# Nanobody changes at a helical face of an LprI-like protein

The binder covers a helical surface where charged and polar side chains surround methionines, leucine and aromatic rings. It belongs to the target, a lysozyme inhibitor LprI-like N-terminal domain-containing protein from Dyella halodurans.

Target sequence: MQATAAPPTHDYANQYDNCLTNAGGINNGTVEACSSSVDAEVKREMNATYGRLHARLKAQSPGDADKLEDTQMAWLAYRNGQCSLATTYVGSPMHGYCPMMLNIQRLEDLREMAGQ

Starting nanobody: QVQLVESGGGSVQAGGSLRLSCVASGDTSSIYAMGWFRQAPGKEREGVAALLRKSRATYYADSVKGRFTVSLDNAKNTVYLQMNSLKPEDTALYYCAADTRPGPMIYERGDMDYWGQGTQVTVSA

Modelled complex:
């Protein structure tokens, strides 16, 4: 296996802040670039964590695997609706920032369920 | 070992409708999720709609919500995309895709296990 232990969820928030500092501060361009970069890593880790959790649930309690599938689909709809509203009513930088933050929170929840 | 064949593409004026079909064959019992992706010239492929095979839960990209409907006919191993109120920006090559493994971001993935060859949709102003 090539993968090593993933950083804790709070490290992604620090990673984002460091990206902004290295890019010279907060503006629409740096927010978009840094949120996109961190979000790509968060999504990769979420994919791995969800896969492990789902496989375990399917083996031990298939009904709970089905419930995980349904809650994840509902969560995706929530994330996209919320972030669409935030982009409109808080500001355009929320287009990238909002999904990154919600993905970080969801990853933490999935890690907790997976015993990480 | 899953094959996907799309049909139903064509040219239509803005405001029109089209219905895409995707027939799955082979080891269709292994399919976890199916979805539709599209790619306009010079742009990255993007997720349009997705459906979980077992629960029938659906997801739609914001740009198509309320206009497009994904559905599944298990007896025919066929997933459909009903596209209403079409706009010129919907012009793209539309792909059917299927996964045999669960994932947290079905409609956003560009790495689905199986892909059709695509069917062209062209919407004129």
């Amino acid at each position: 296996m090539q993968a090593t232990a993933a950083p804790p969820t709070h490290d992604y928030a620090n990673q984002y802040d460091n990206c902004l500092t290295n890019a010279g501060g907060i503006n629409n361009g740096t927010v978009e670039a840094c949120s996109s970069s961190v979000d790509a890593e968060v999504k990769r880790e979420m994919n791995a964590t969800y896969g492990r959790l789902h496989a375990r649930l399917k083996a031990q309690s298939p009904g709970d695997a089905d419930k995980l599938e349904d809650t994840q689909m509902a969560w995706l709809a929530y994330r996209n609706g919320q972030c669409s509203l935030a982009t409109t009513y808080v500001g355009s930088p929320m287009h990238g920032y909002c999904p990154m933050m919600l993905n970080i929170q969801r990853l933490e929840d999935l890690r907790e369920m997976a015993g990480q | 070992q899953v094959q996907l064949v799309e049909s139903g593409g064509g040219s239509v004026q803005a405001g029109g409708s089209l219905r895409l079909s995707c027939v799955a064959s082979g080891d269709t019992s292994s399919i976890y999720a199916m979805g539709w992706f599209r790619q306009a010239p010079g742009k990255e492929r993007e997720g349009v709609a997705a459906l979980l095979r077992k629960s029938r839960a659906t997801y739609y990209a914001d740009s198509v919500k309320g206009r497009f409907t994904v559905s599944l006919d298990n007896a025919k191993n066929t997933v459909y995309l009903q596209m209403n109120s079409l706009k010129p920006e919907d012009t793209a090559l539309y792909y059917c895709a299927a996964d045999t493994r669960p994932g947290p971001m079905i409609y956003e993935r560009g790495d689905m296990d199986y892909w059709g060859q695509g069917t062209q949709v062209t919407v004129s102003a």

Numbering runs sequentially along each chain, without an antibody scheme. All structures and effects here are computed, with no experimental confirmation. Each trial changes the best design so far, called the parent.

## Trial 1: G103S

Binder Gly103, in CDR3, only grazes target Tyr50. Here's what G103S does to this binder: it lowers predicted affinity. The variant has no reliable pose, so contacts cannot explain the loss. The starting design stays the parent.

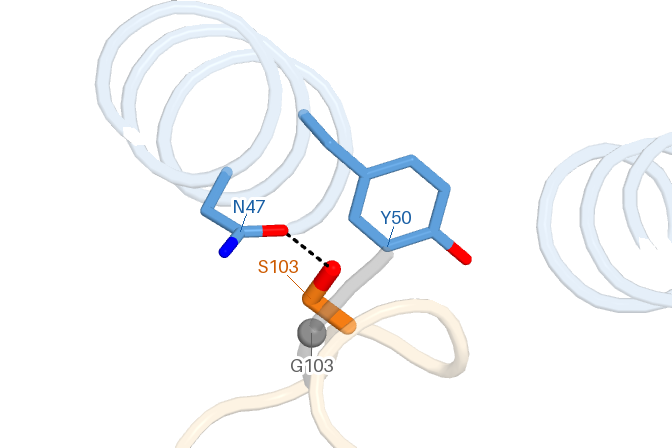
G103S near target Asn47 and Tyr50, with the old side chain gray, the new one orange and target residues blue. In every panel, a dashed line is a polar contact in that particular model; the discussion ignores those that don't recur across predictions.

## Trial 2: M105F

Binder Met105, in CDR3, packs against target Lys43, Met46 and Trp75. The takeaway for M105F is that modelled binding improves, and the change is kept. Phenylalanine contacts target Lys43, Met46 and Leu76, and its rigid ring may fill this largely nonpolar patch better. The gain comes despite binder Tyr107 losing its hydrogen bond to target Arg79.

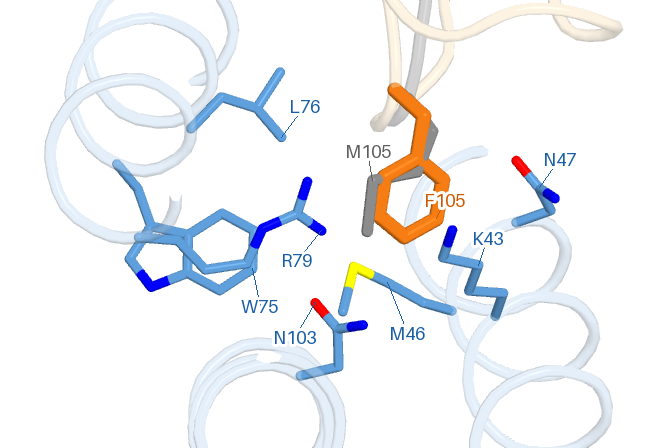
M105F among target Lys43, Met46, Trp75 and Leu76.

## Trial 3: K54S

Binder Lys54, in CDR2, forms a salt bridge with target Asp66. K54S is predicted to bind more tightly than the parent and carries forward. Serine hydrogen-bonds to the same aspartate. Binder Ser55 trades its bond to target Asp70 for packing on Asp66, while binder Tyr32 gains contact with target Tyr50 and His54. The shorter side chain may let the loops settle closer.

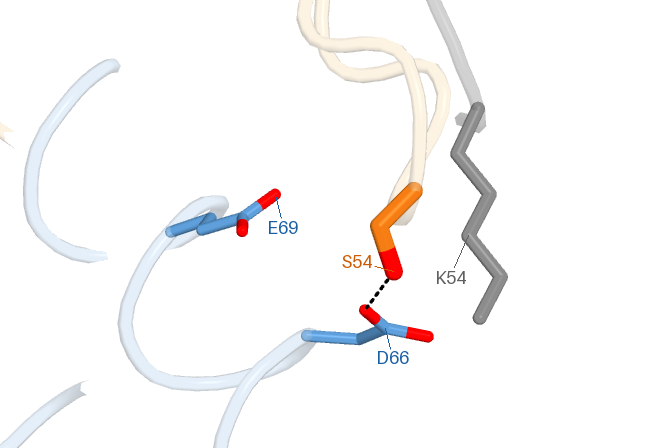
K54S beside target Asp66 and Glu69.

## Trial 4: S55N and F105W

Binder Ser55 lies against target Asp66 and hydrogen-bonds to Glu69, while binder Phe105 touches target Lys43, Met46, Trp75 and Asn103. Predicted binding under S55N and F105W is greatly impaired, so both are dropped. Tryptophan adds target Leu76 and a hydrogen bond to Asn47. Asparagine bonds to target Asp70 instead of Glu69, and binder Ser54 switches from target Asp66 to Glu69. A displaced CDR2 could be responsible, but this trial cannot separate the changes.

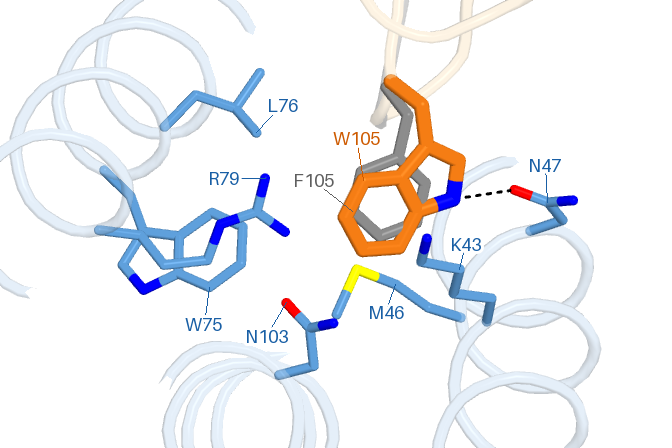
F105W among target Lys43, Met46, Asn47, Trp75 and Leu76.

## Trial 5: S55I

Binder Ser55 holds target Glu69 through both backbone and side-chain hydrogen bonds. According to the prediction, S55I binds worse than the parent, which stays. Isoleucine rests against target Asp66, Glu69 and Asp70 without those bonds, and binder Ser54 releases Asp66. A nonpolar branch probably suits this acidic cluster poorly.

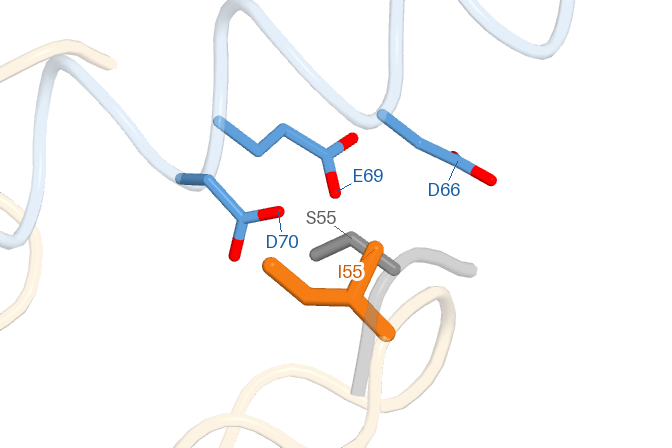
S55I against target Asp66, Glu69 and Asp70.

## Trial 6: I106P and R109E

In CDR3, binder Ile106 touches target Met73, and binder Arg109 has no lasting contact. The computed outcome of I106P with R109E is an improvement, and both are kept. Proline still touches target Met73, and glutamate finds no partner. The contacts do not explain the gain, though a stiffer loop or altered charge might.

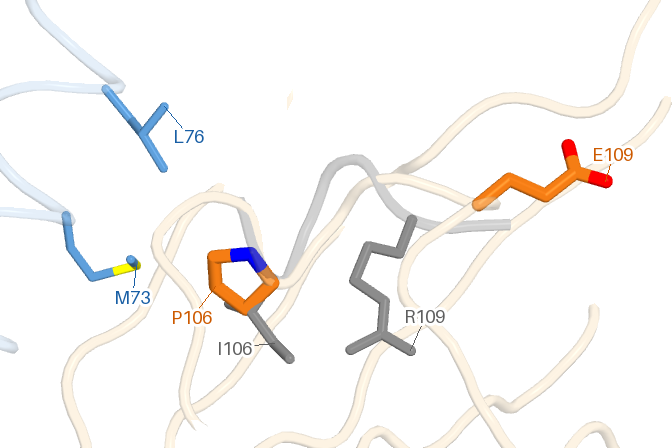
I106P and R109E, with target Met73 and Leu76.

## Trial 7: Y59Q

Binder Tyr59, in CDR2, rests on target Leu76 and Ala77 and hydrogen-bonds to Asn80. Y59Q leaves predicted affinity about the same and is not adopted. Glutamine keeps the packing without the bond, suggesting that neither the ring nor that bond is essential.

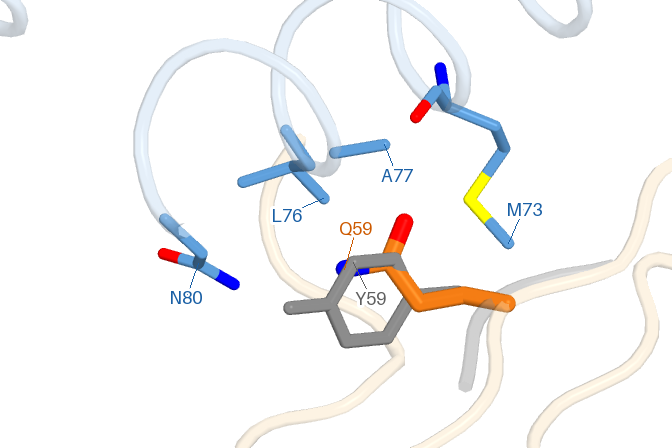
Y59Q near target Leu76, Ala77 and Asn80.

## Trial 8: L52F

Binder Leu52, in CDR2, sits against target Glu69 and Met73. The takeaway for L52F is that modelled binding deteriorates, so leucine stays. Phenylalanine reaches the same residues, while binder Tyr59 loses target Ala77. The larger ring may nudge its neighbours away without gaining anything.

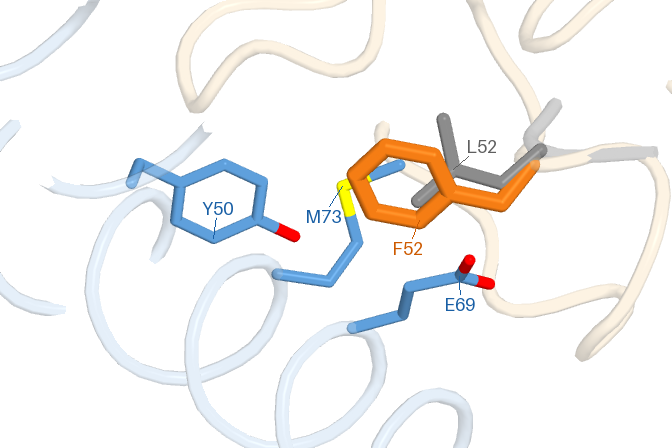
L52F beside target Glu69 and Met73.

## Trial 9: D99I and D111E

In CDR3, binder Asp99 makes no steady contact, and binder Asp111 just brushes target Asn47. D99I with D111E is expected to bind more tightly, and the pair joins the parent. Isoleucine stays off the target, while the longer glutamate hydrogen-bonds to Asn47. That extra reach plausibly helps, though neither change is tested alone.

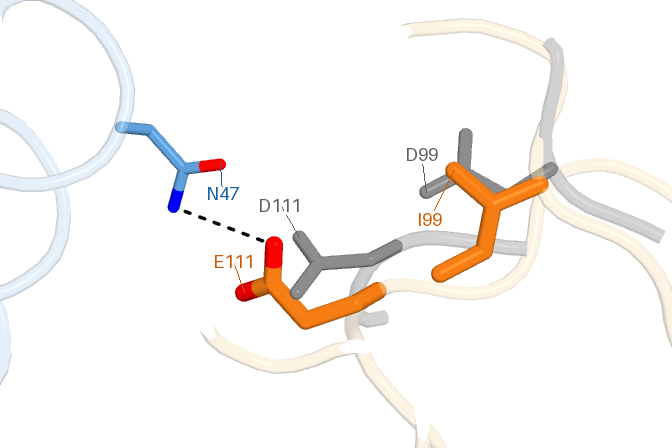
D111E and D99I, with target Asn47.

## Trial 10: G103F

Binder Gly103 lightly touches target Asn47 and Tyr50. Predicted binding under G103F is impaired, and the change is dropped. The ring lies against target Asn47, and binder Glu111 loses its hydrogen bond there. Bulk here may crowd out the polar contact.

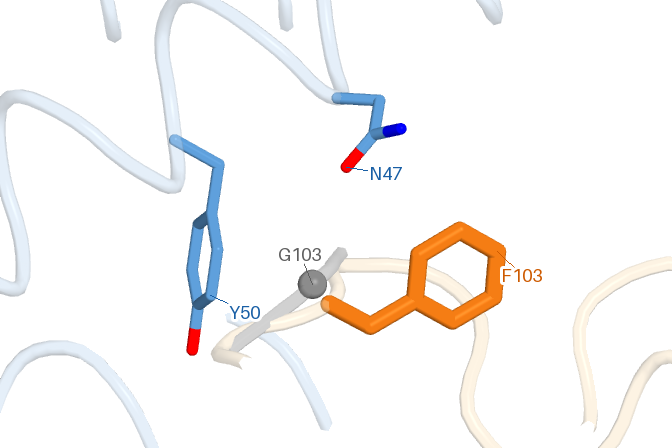
G103F near target Asn47 and Tyr50.

## Trial 11: A57L and Y107L

Binder Ala57, in CDR2, contacts target Met73, while binder Tyr107 only skims target Leu76 and Asn80. According to the prediction, A57L with Y107L binds much like the parent, which stays. Binder Leu57 shifts to target Glu69 and Asp70, and Leu107 has no steady contact. Both positions may be tolerant, or the effects may cancel.

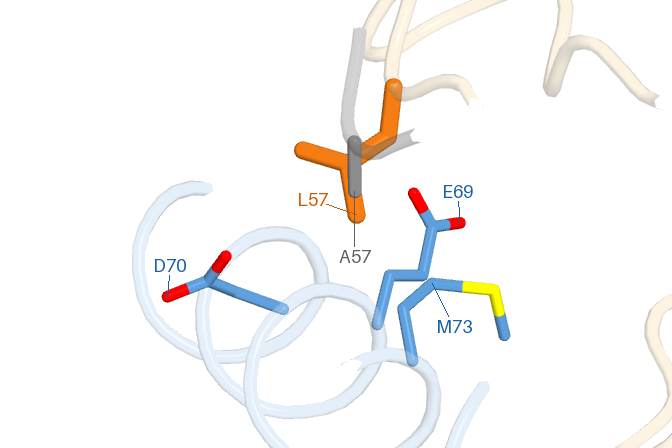
A57L near target Glu69, Asp70 and Met73.

## Trial 12: L52S and F105L

Binder Leu52 covers target Glu69 and Met73, and binder Phe105 touches target Lys43, Met46, Leu76 and Asn103. The computed outcome of L52S with F105L is a large loss, and neither is kept. Serine hydrogen-bonds to target Glu69 but leaves Met73, and leucine retains only target Lys43 and Met46. Thinner nonpolar packing in both loops is a likely cause, with each change's share unknown.

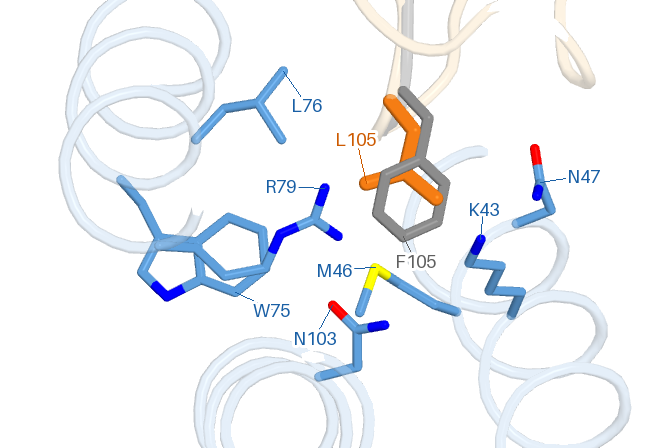
F105L among target Lys43, Met46, Leu76 and Asn103.

## Trial 13: Y32F and G103S

Binder Tyr32, in CDR1, hydrogen-bonds to target Tyr50 and lies against His54 and Glu69. Binder Gly103 grazes target Asn47 and Tyr50. Together, Y32F and G103S raise predicted affinity, and both carry forward.

Phenylalanine keeps the packing without the hydroxyl, and serine remains a light contact. Binder Pro102 gains target Tyr50 and binder Tyr107 gains Met73, while binder Tyr59 loses target Ala77 and Asn80. The loops may be reseating. G103S alone fared worse in the starting design, so either its effect depends on its surroundings or Y32F outweighs it.

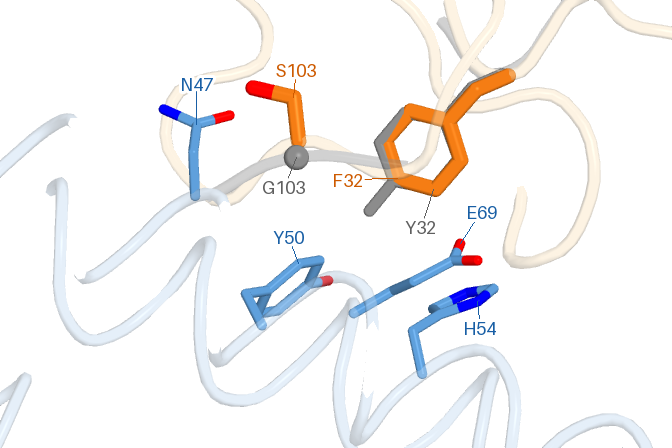
Y32F and G103S with target Asn47, Tyr50, His54 and Glu69.

## Trial 14: S54E and Y107W

Binder Ser54 hydrogen-bonds to target Asp66. Binder Tyr107 lies on target Met73 and Leu76 and bonds to Asn80. The takeaway for S54E with Y107W is that modelled binding deteriorates, so the parent stands. Glutamate forms a salt bridge with target Lys58, perhaps repelled by Asp66, and binder Ser55 loses its backbone bond to target Glu69. Tryptophan keeps the packing but not the Asn80 bond. Either change could account for the loss.

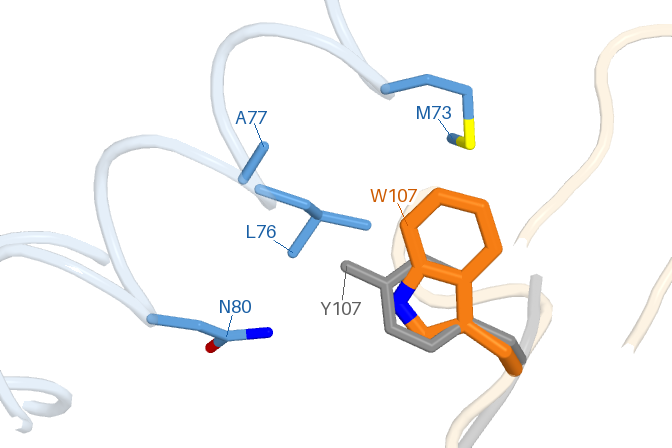
Y107W near target Met73, Leu76 and Asn80.

## Trial 15: S55G and E111V

Binder Ser55 touches target Asp66 and bonds to Glu69, while binder Glu111 bonds to target Asn47. S55G with E111V is predicted to bind far more loosely than the parent and is dropped. Glycine has no stable contact, and valine only brushes Asn47. Binder Arg56 gains a salt bridge to target Asp70 and binder Ser103 a bond to Asn47, but these apparently cannot replace the lost anchors.

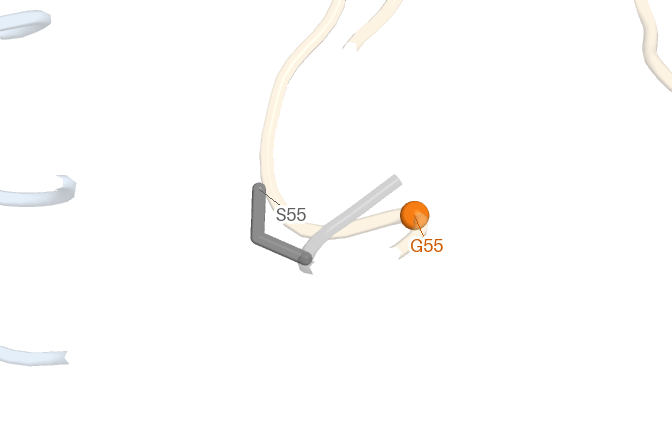
S55G with the old binder laid onto the new pose, where no target residue is close enough to draw.

## Trial 16: A57I

Binder Ala57 rests on target Met73. Predicted binding under A57I is roughly preserved, and alanine stays. Isoleucine keeps Met73 and adds target Asp70, but nonpolar contact with a carboxylate probably offers little.

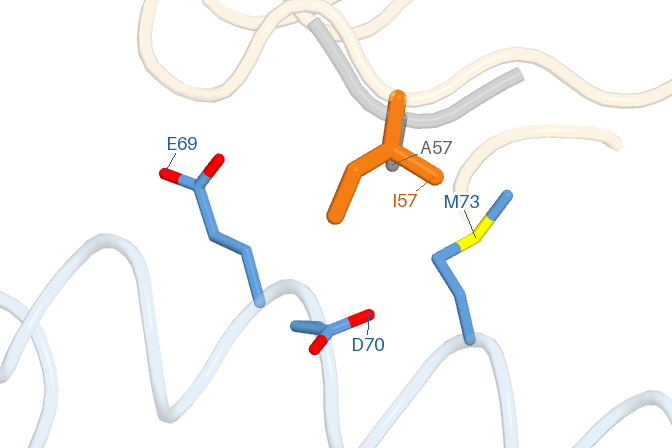
A57I beside target Asp70 and Met73.

## Trial 17: F105W

Binder Phe105 contacts target Lys43, Met46, Leu76 and Asn103. According to the prediction, F105W alone binds worse than the parent and is not kept. Tryptophan loses target Asn103, and binder Arg101 loses its hydrogen bond to target Asn47. The indole may be too large, and may also have contributed to the loss in trial 4.

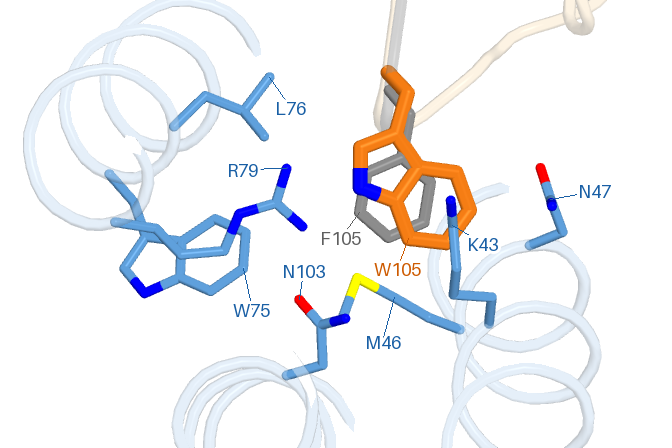
F105W among target Lys43, Met46, Asn47, Leu76 and Asn103.

## The resulting design

The best design comes from trial 13 and carries Y32F, K54S, D99I, G103S, M105F, I106P, R109E and D111E. It has a confidently modelled interface and is predicted to bind far better than the start.

Final sequence: QVQLVESGGGSVQAGGSLRLSCVASGDTSSIFAMGWFRQAPGKEREGVAALLRSSRATYYADSVKGRFTVSLDNAKNTVYLQMNSLKPEDTALYYCAAITRPSPFPYEEGEMDYWGQGTQVTVSA

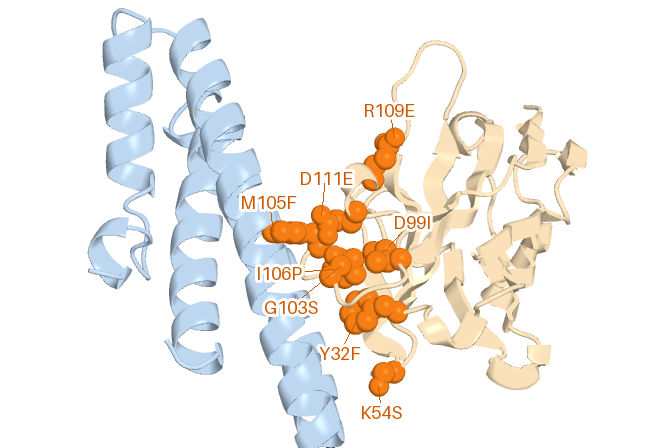
The final complex, with the target pale blue, the binder pale orange and changed side chains as orange spheres.

## What this target wants

In CDR3, the predictions favor phenylalanine at binder position 105, against target Lys43, Met46 and Leu76, over methionine or tryptophan. Binder Pro104 packs nearby and bonds through its backbone to target Gln72, and binder Glu108 pairs with target Lys43 and Arg79, though neither is varied. Small residues at binder 103 and glutamate at 111 appear to suit target Asn47.

In CDR2, they favor serines at binder 54 and 55 to hydrogen-bond with target Asp66 and Glu69, and a medium-sized leucine at 52 against target Met73. In CDR1, an aromatic ring at binder 32 covers target His54 and Glu69 and seems not to need a hydroxyl. Binder positions 57 and 59 look tolerant.

The predictions disfavor phenylalanine at binder 52 or 103, and every tested variant that replaces Ser55. They also caution against chasing salt bridges or extra contacts that disturb hydrogen bonds already in place.